An antibody Fv against an archaeal DUF1922 protein

An asparagine on a strand of the target offers its amide to several VL loops at once. Around it lie a cysteine-bearing loop, a loop with an exposed leucine, and a partly nonpolar helix face. The target is a DUF1922 domain-containing protein from a Thorarchaeota archaeon, possibly just one domain of it. All structures and outcomes here are computed predictions, untested by experiment.

Target sequence: MSETRGMIRVYRCSRCHNVGYSRVGEKSDDSMCSLCSATISHSPSAIYVETPEEAQQRMRAMVMRGEFDKPGVKRGLGVKRRVYNIVLSLVETNRGRPVTREQVMQECDDAKIANEKANNFLSQLEDEGLLISDEGLLTVAGGGTA

Starting Fv: VH: QVQLQQSRAELARPGASVKMSCKASGYTFTKYLMQWVKQRPGQALEWIGYIFPDDGSTKNNQKFKDKATLTADKSSSTAYMQLSSLTSDDSAVYYCARMTMGFDYWGQGTTLTVSS VL: DIVLTQSPAILSVTPGDSVSLSCRASQSVLFNLHWYQQRSHESPRLLITYVDYLRSGIPSRFSGNGSGTDFTLNINSVETEDFGMYFCQQLISSPPTFGGGTKLEIK

Numbering runs sequentially along each chain. Binder residues are marked VH or VL, and unmarked residues belong to the target. The starting Fv is the current lead until a variant displaces it.

The first step combines VH Y50I, VL D52T and VL S56K. VH Y50 in CDR-H2 hydrogen-bonds to R15 and the C36 backbone; in CDR-L2, VL D52 pairs with R60 and VL S56 has no steady partner. The predicted effect is that binding gets neither stronger nor weaker, and the current lead stays. The old polar bonds vanish, but the pose shifts and VH D54 and D55 form salt bridges with R15, perhaps compensating.

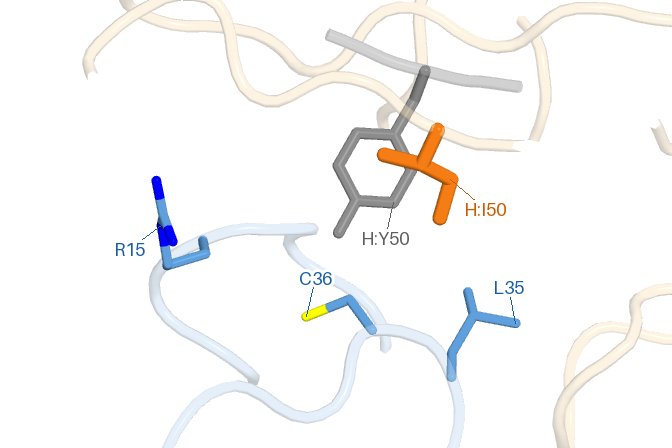
VH Y50I beside R15, L35 and C36, with the old side chain gray, the new one orange and target residues blue. Dashes in these pictures mark polar contacts in a single prediction; the text goes by what most predictions agree on, which may be fewer bonds.

Next come VH Y32H, in CDR-H1 against H17, and VL Y53L, in CDR-L2 against V63 and M64. The variant's predicted affinity increases, and both substitutions enter the current lead. In a shifted pose, VH H32 only grazes H17, while VL L53 keeps both partners. Leucine plausibly suits this nonpolar helix patch, though neither substitution is tested alone.

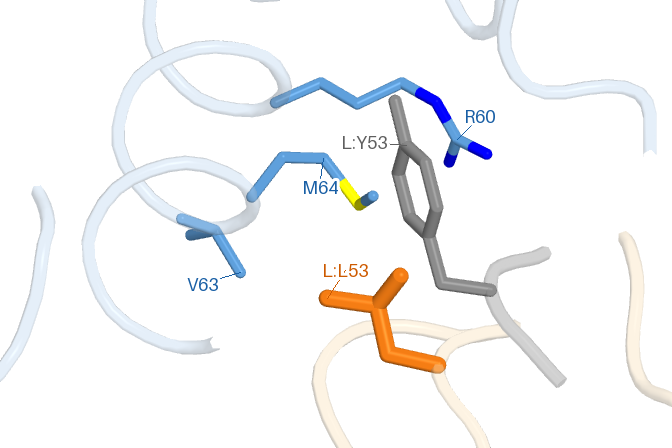
VL Y53L beside R60, V63 and M64.

VH K31I and VH S57K change residues that skim R15, while VL F31D replaces a CDR-L1 ring resting on Q56 and R60. With these, the predicted association deteriorates sharply. No reliable pose emerges, so any explanation is tentative: the ring's packing may be missed, or the new lysine may repel R15.

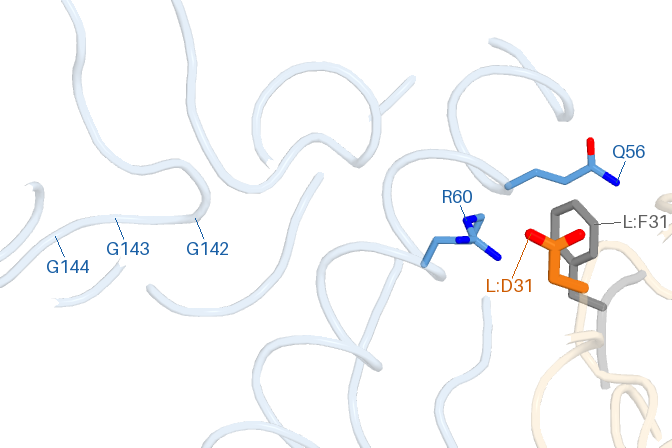
VL F31D with Q56, R60 and G142 to G144.

VL L30Y enlarges a CDR-L1 leucine lying against Y21, Q56 and M59. This form is modelled to grip the target about as tightly, and is not retained. Tyrosine keeps contact with Y21 and Q56 and hydrogen-bonds to Y21, but leaves M59, apparently an even trade.

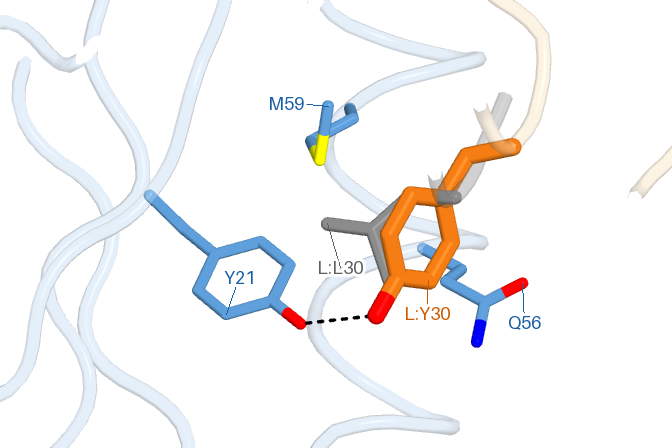
VL L30Y beside Y21, Q56 and M59.

The following step pairs the reversion VH H32Y with VH M101I and D104G in CDR-H3. VH H32 brushes H17, VH M101 lightly meets R12, H17, V63 and E67, and VH D104 has no stable contact. Given these substitutions, the variant is expected to fall short of the current lead. The pose moves, the tyrosine finds no partner, and the isoleucine only grazes R12. Such faint contacts do little to explain the loss.

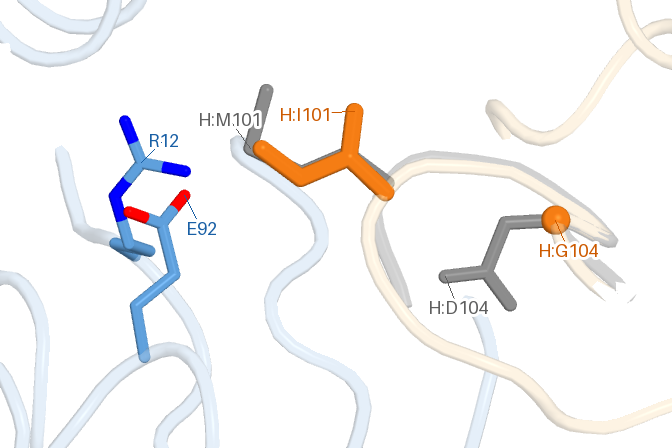
VH M101I and D104G with R12 and E92, the old binder overlaid on the new pose.

VL L30Q, Y50R and R55K are then tried together. VL L30 covers Y21, Q56 and M59, and VL R55 skims R75. VL Y50 in CDR-L2 hydrogen-bonds to N18 and the V19 backbone while lying against V19 and V63. The expected effect is that binding gets much weaker, and no dependable pose is found. Putting a charge against those valines could be costly, as could making the leucine site polar.

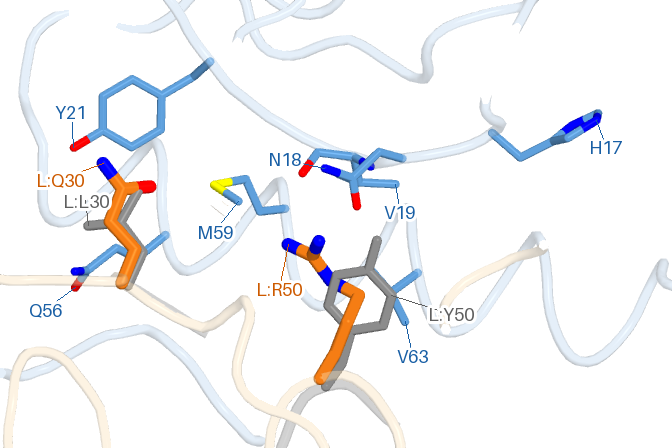
VL Y50R and L30Q, overlaid on the earlier pose, near N18, V19, Y21, M59 and V63.

VL L30S alone shortens the side chain spanning Y21, Q56 and M59. The variant's computed affinity decreases. Serine hardly reaches Q56 and misses the others. Since tyrosine is tolerated here, the position seems to need bulk.

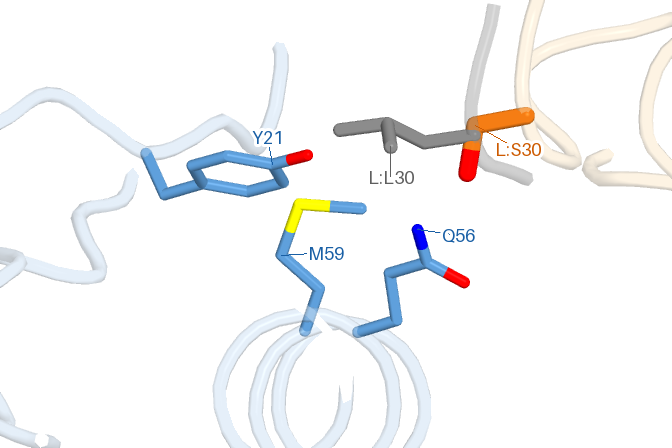
VL L30S beside Y21, Q56 and M59.

Another step joins VL F31Q, N32D and L54R. VL F31 leans on Q56 and R60, its neighbor VL N32 hydrogen-bonds to N18 and the V19 backbone, and VL L54 is free of the target. With these, the modelled association seems to deteriorate. Glutamine merely brushes Q56, and aspartate keeps N18 but loses V19. The ring's packing may be missed, and aspartate, unlike asparagine, cannot donate a side-chain hydrogen bond.

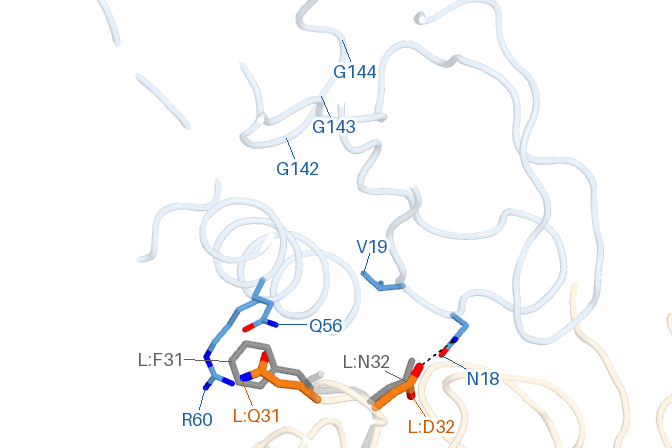
VL F31Q and N32D with N18, V19, Q56 and R60.

VL Y50F removes the hydroxyl from the ring that bonds to N18 and V19, and VL D52S removes the charge paired with R60. Alongside them, VL S94A alters a CDR-L3 residue whose backbone bonds to that of S34. This form is predicted to grip more tightly and becomes the current lead. Phenylalanine still covers V19 and V63, serine hydrogen-bonds to K80 and E128, and alanine preserves the backbone bond. The hydroxyl and salt bridge appear dispensable, but the gain belongs to the set.

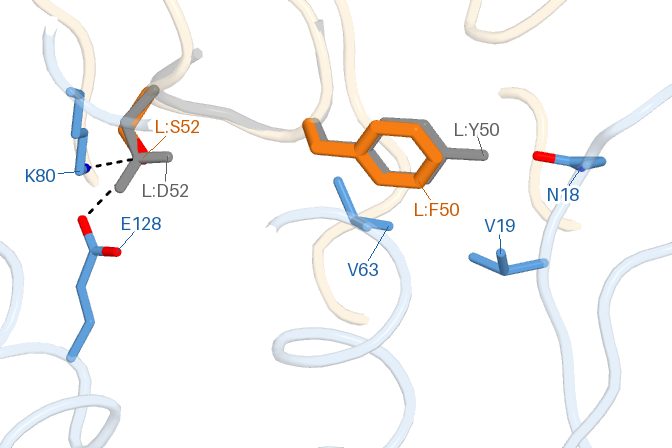
VL Y50F and D52S with N18, V19, V63, K80 and E128, the old binder overlaid on the new pose.

In CDR-H3, VH M99A trims a methionine lying on C16 and N18, and VH T100Q lengthens a threonine that skims C16, H17 and N18. The variant is expected to trail the current lead in binding. Glutamine reaches F68, but alanine only grazes H17, and VH Y50 loses its bond to R15. The methionine probably fills space that alanine cannot.

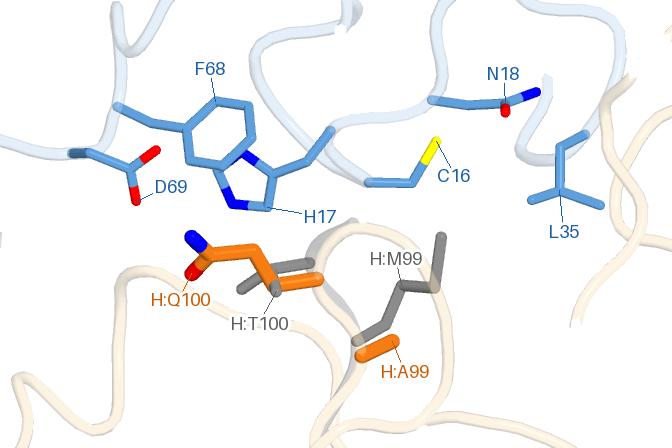
VH T100Q and M99A with C16, H17, N18, L35 and F68.

VH L33Q changes a CDR-H1 leucine on C16, while VL S52Y replaces the serine bonded to K80 and E128. The predicted effect is that binding gets weaker. Glutamine contacts R15 and C16, and tyrosine trades the serine's bonds for contact with L130. R15 swaps VH Y50 for a salt bridge with VH D55. A polar group against the cysteine, or a bulky ring at the serine's site, may be responsible.

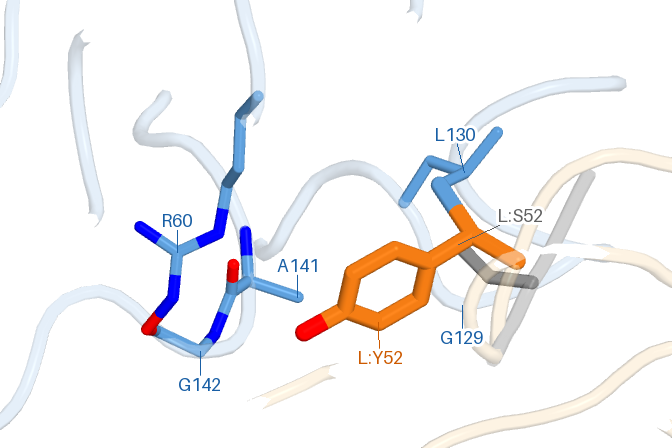
VL S52Y with R60, G129 and L130, the old binder overlaid on the new pose.

VH M101I returns, now with VL S56I. In this lead, VH M101 rests on V63 and VL S56 shares a backbone hydrogen bond with G76. Predicted affinity decreases. VH I101 meets R12, N18 and V63, but the pose shifts, the G76 bond disappears, and VL F31 leaves M59 and V63. The extra local packing may come at the expense of fit elsewhere.

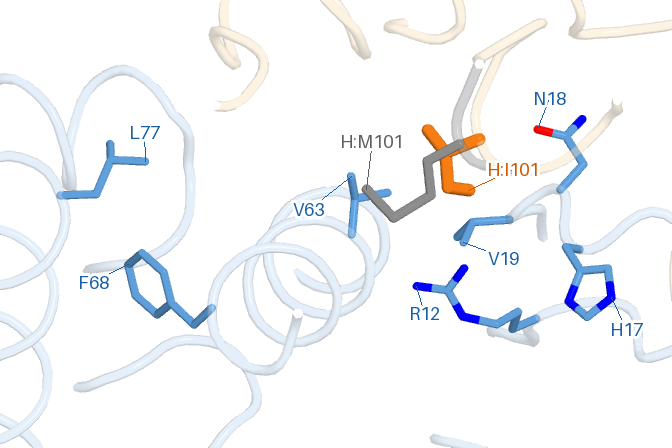
VH M101I with R12, H17, N18, V19 and V63.

VH Y105R, at a position without steady contact, accompanies VL L30V, on Y21, Q56 and M59, and VL S56N, at the G76 backbone bond. With these, the computed association seems to weaken. Valine retains only Q56, and the arginine and asparagine find no lasting partners. This fits a need for reach at VL position 30, although the lost G76 bond could also matter.

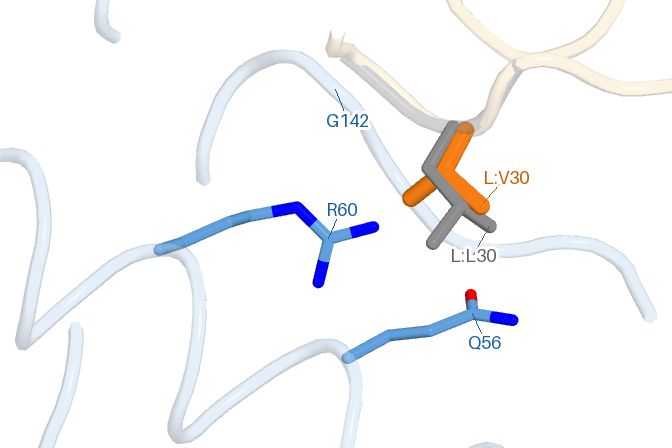
VL L30V with Q56 and R60, the old binder overlaid on the new pose.

VL L91V shortens a CDR-L3 leucine that touches L35 and bonds to N18 through its backbone. This form is modelled to hold the target more tightly and becomes the current lead. Valine keeps both interactions, and VL N32 regains its bond to the V19 backbone, while VH K31 and H32 release H17. The smaller side chain may let VL settle better against the strand.

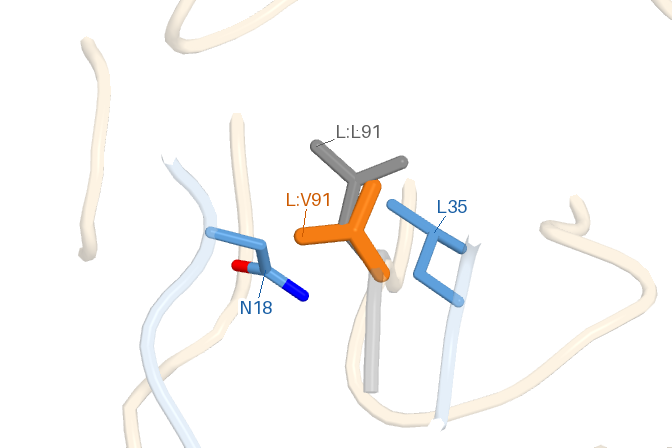
VL L91V beside N18 and L35.

VH T100L and M101Q alter residues in light contact around H17, and VL F31E replaces a ring now covering V19, M59, R60 and V63. Given these, the variant is expected to bind less well than the current lead. Both new VH residues lie against H17, VH Q101 makes a backbone bond with C16, and the glutamate pairs with R60. These gains apparently fail to repay the ring's broad packing.

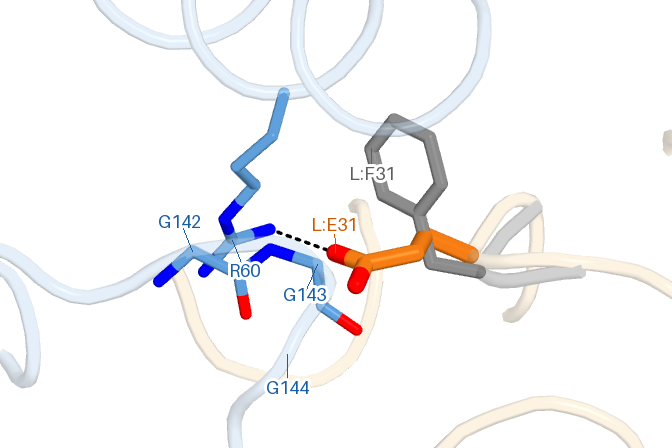
VL F31E with R60 and G142 to G144, the old binder overlaid on the new pose.

The best design overall carries VH Y32H with VL Y50F, D52S, Y53L, L91V and S94A. It is predicted to bind far better than the start, with a confidently modelled interface.

Final Fv: VH: QVQLQQSRAELARPGASVKMSCKASGYTFTKHLMQWVKQRPGQALEWIGYIFPDDGSTKNNQKFKDKATLTADKSSSTAYMQLSSLTSDDSAVYYCARMTMGFDYWGQGTTLTVSS VL: DIVLTQSPAILSVTPGDSVSLSCRASQSVLFNLHWYQQRSHESPRLLITFVSLLRSGIPSRFSGNGSGTDFTLNINSVETEDFGMYFCQQVISAPPTFGGGTKLEIK

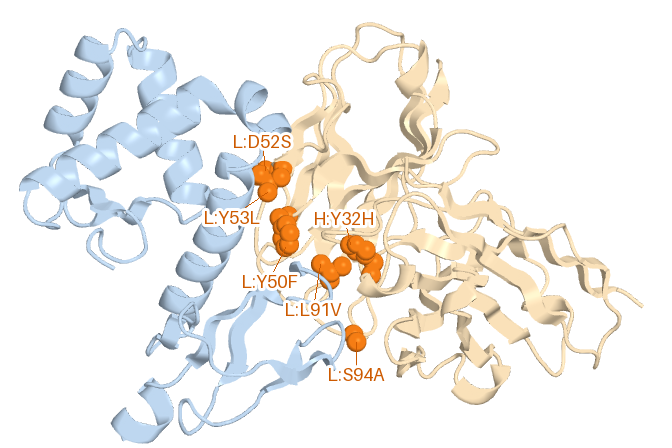
The final complex, with the target pale blue, the binder pale orange and changed side chains as orange spheres.

The predictions favor nonpolar coverage of V19 and the helix face at M59, V63 and M64: leucine or tyrosine at VL 30, phenylalanine at VL 31 and 50, and leucine at VL 53. They favor an amide at VL 32 for N18 and the V19 backbone, and a compact valine at VL 91 beside L35, with CDR-L3 backbone bonds to N18 and S34. VH L33 and M99 supply nonpolar cover for C16, while VH Y50 and S57 hydrogen-bond to R15, which can also accept acidic partners.

The predictions disfavor short side chains at VL 30. With less certainty, because the substitutions come in groups, they also disfavor polar or charged replacements for the rings at VL 31 and 50, a bulky residue at VL 52, alanine at VH 99 and isoleucine at VH 101. A salt bridge to R60 appears optional, and a poor exchange for aromatic packing.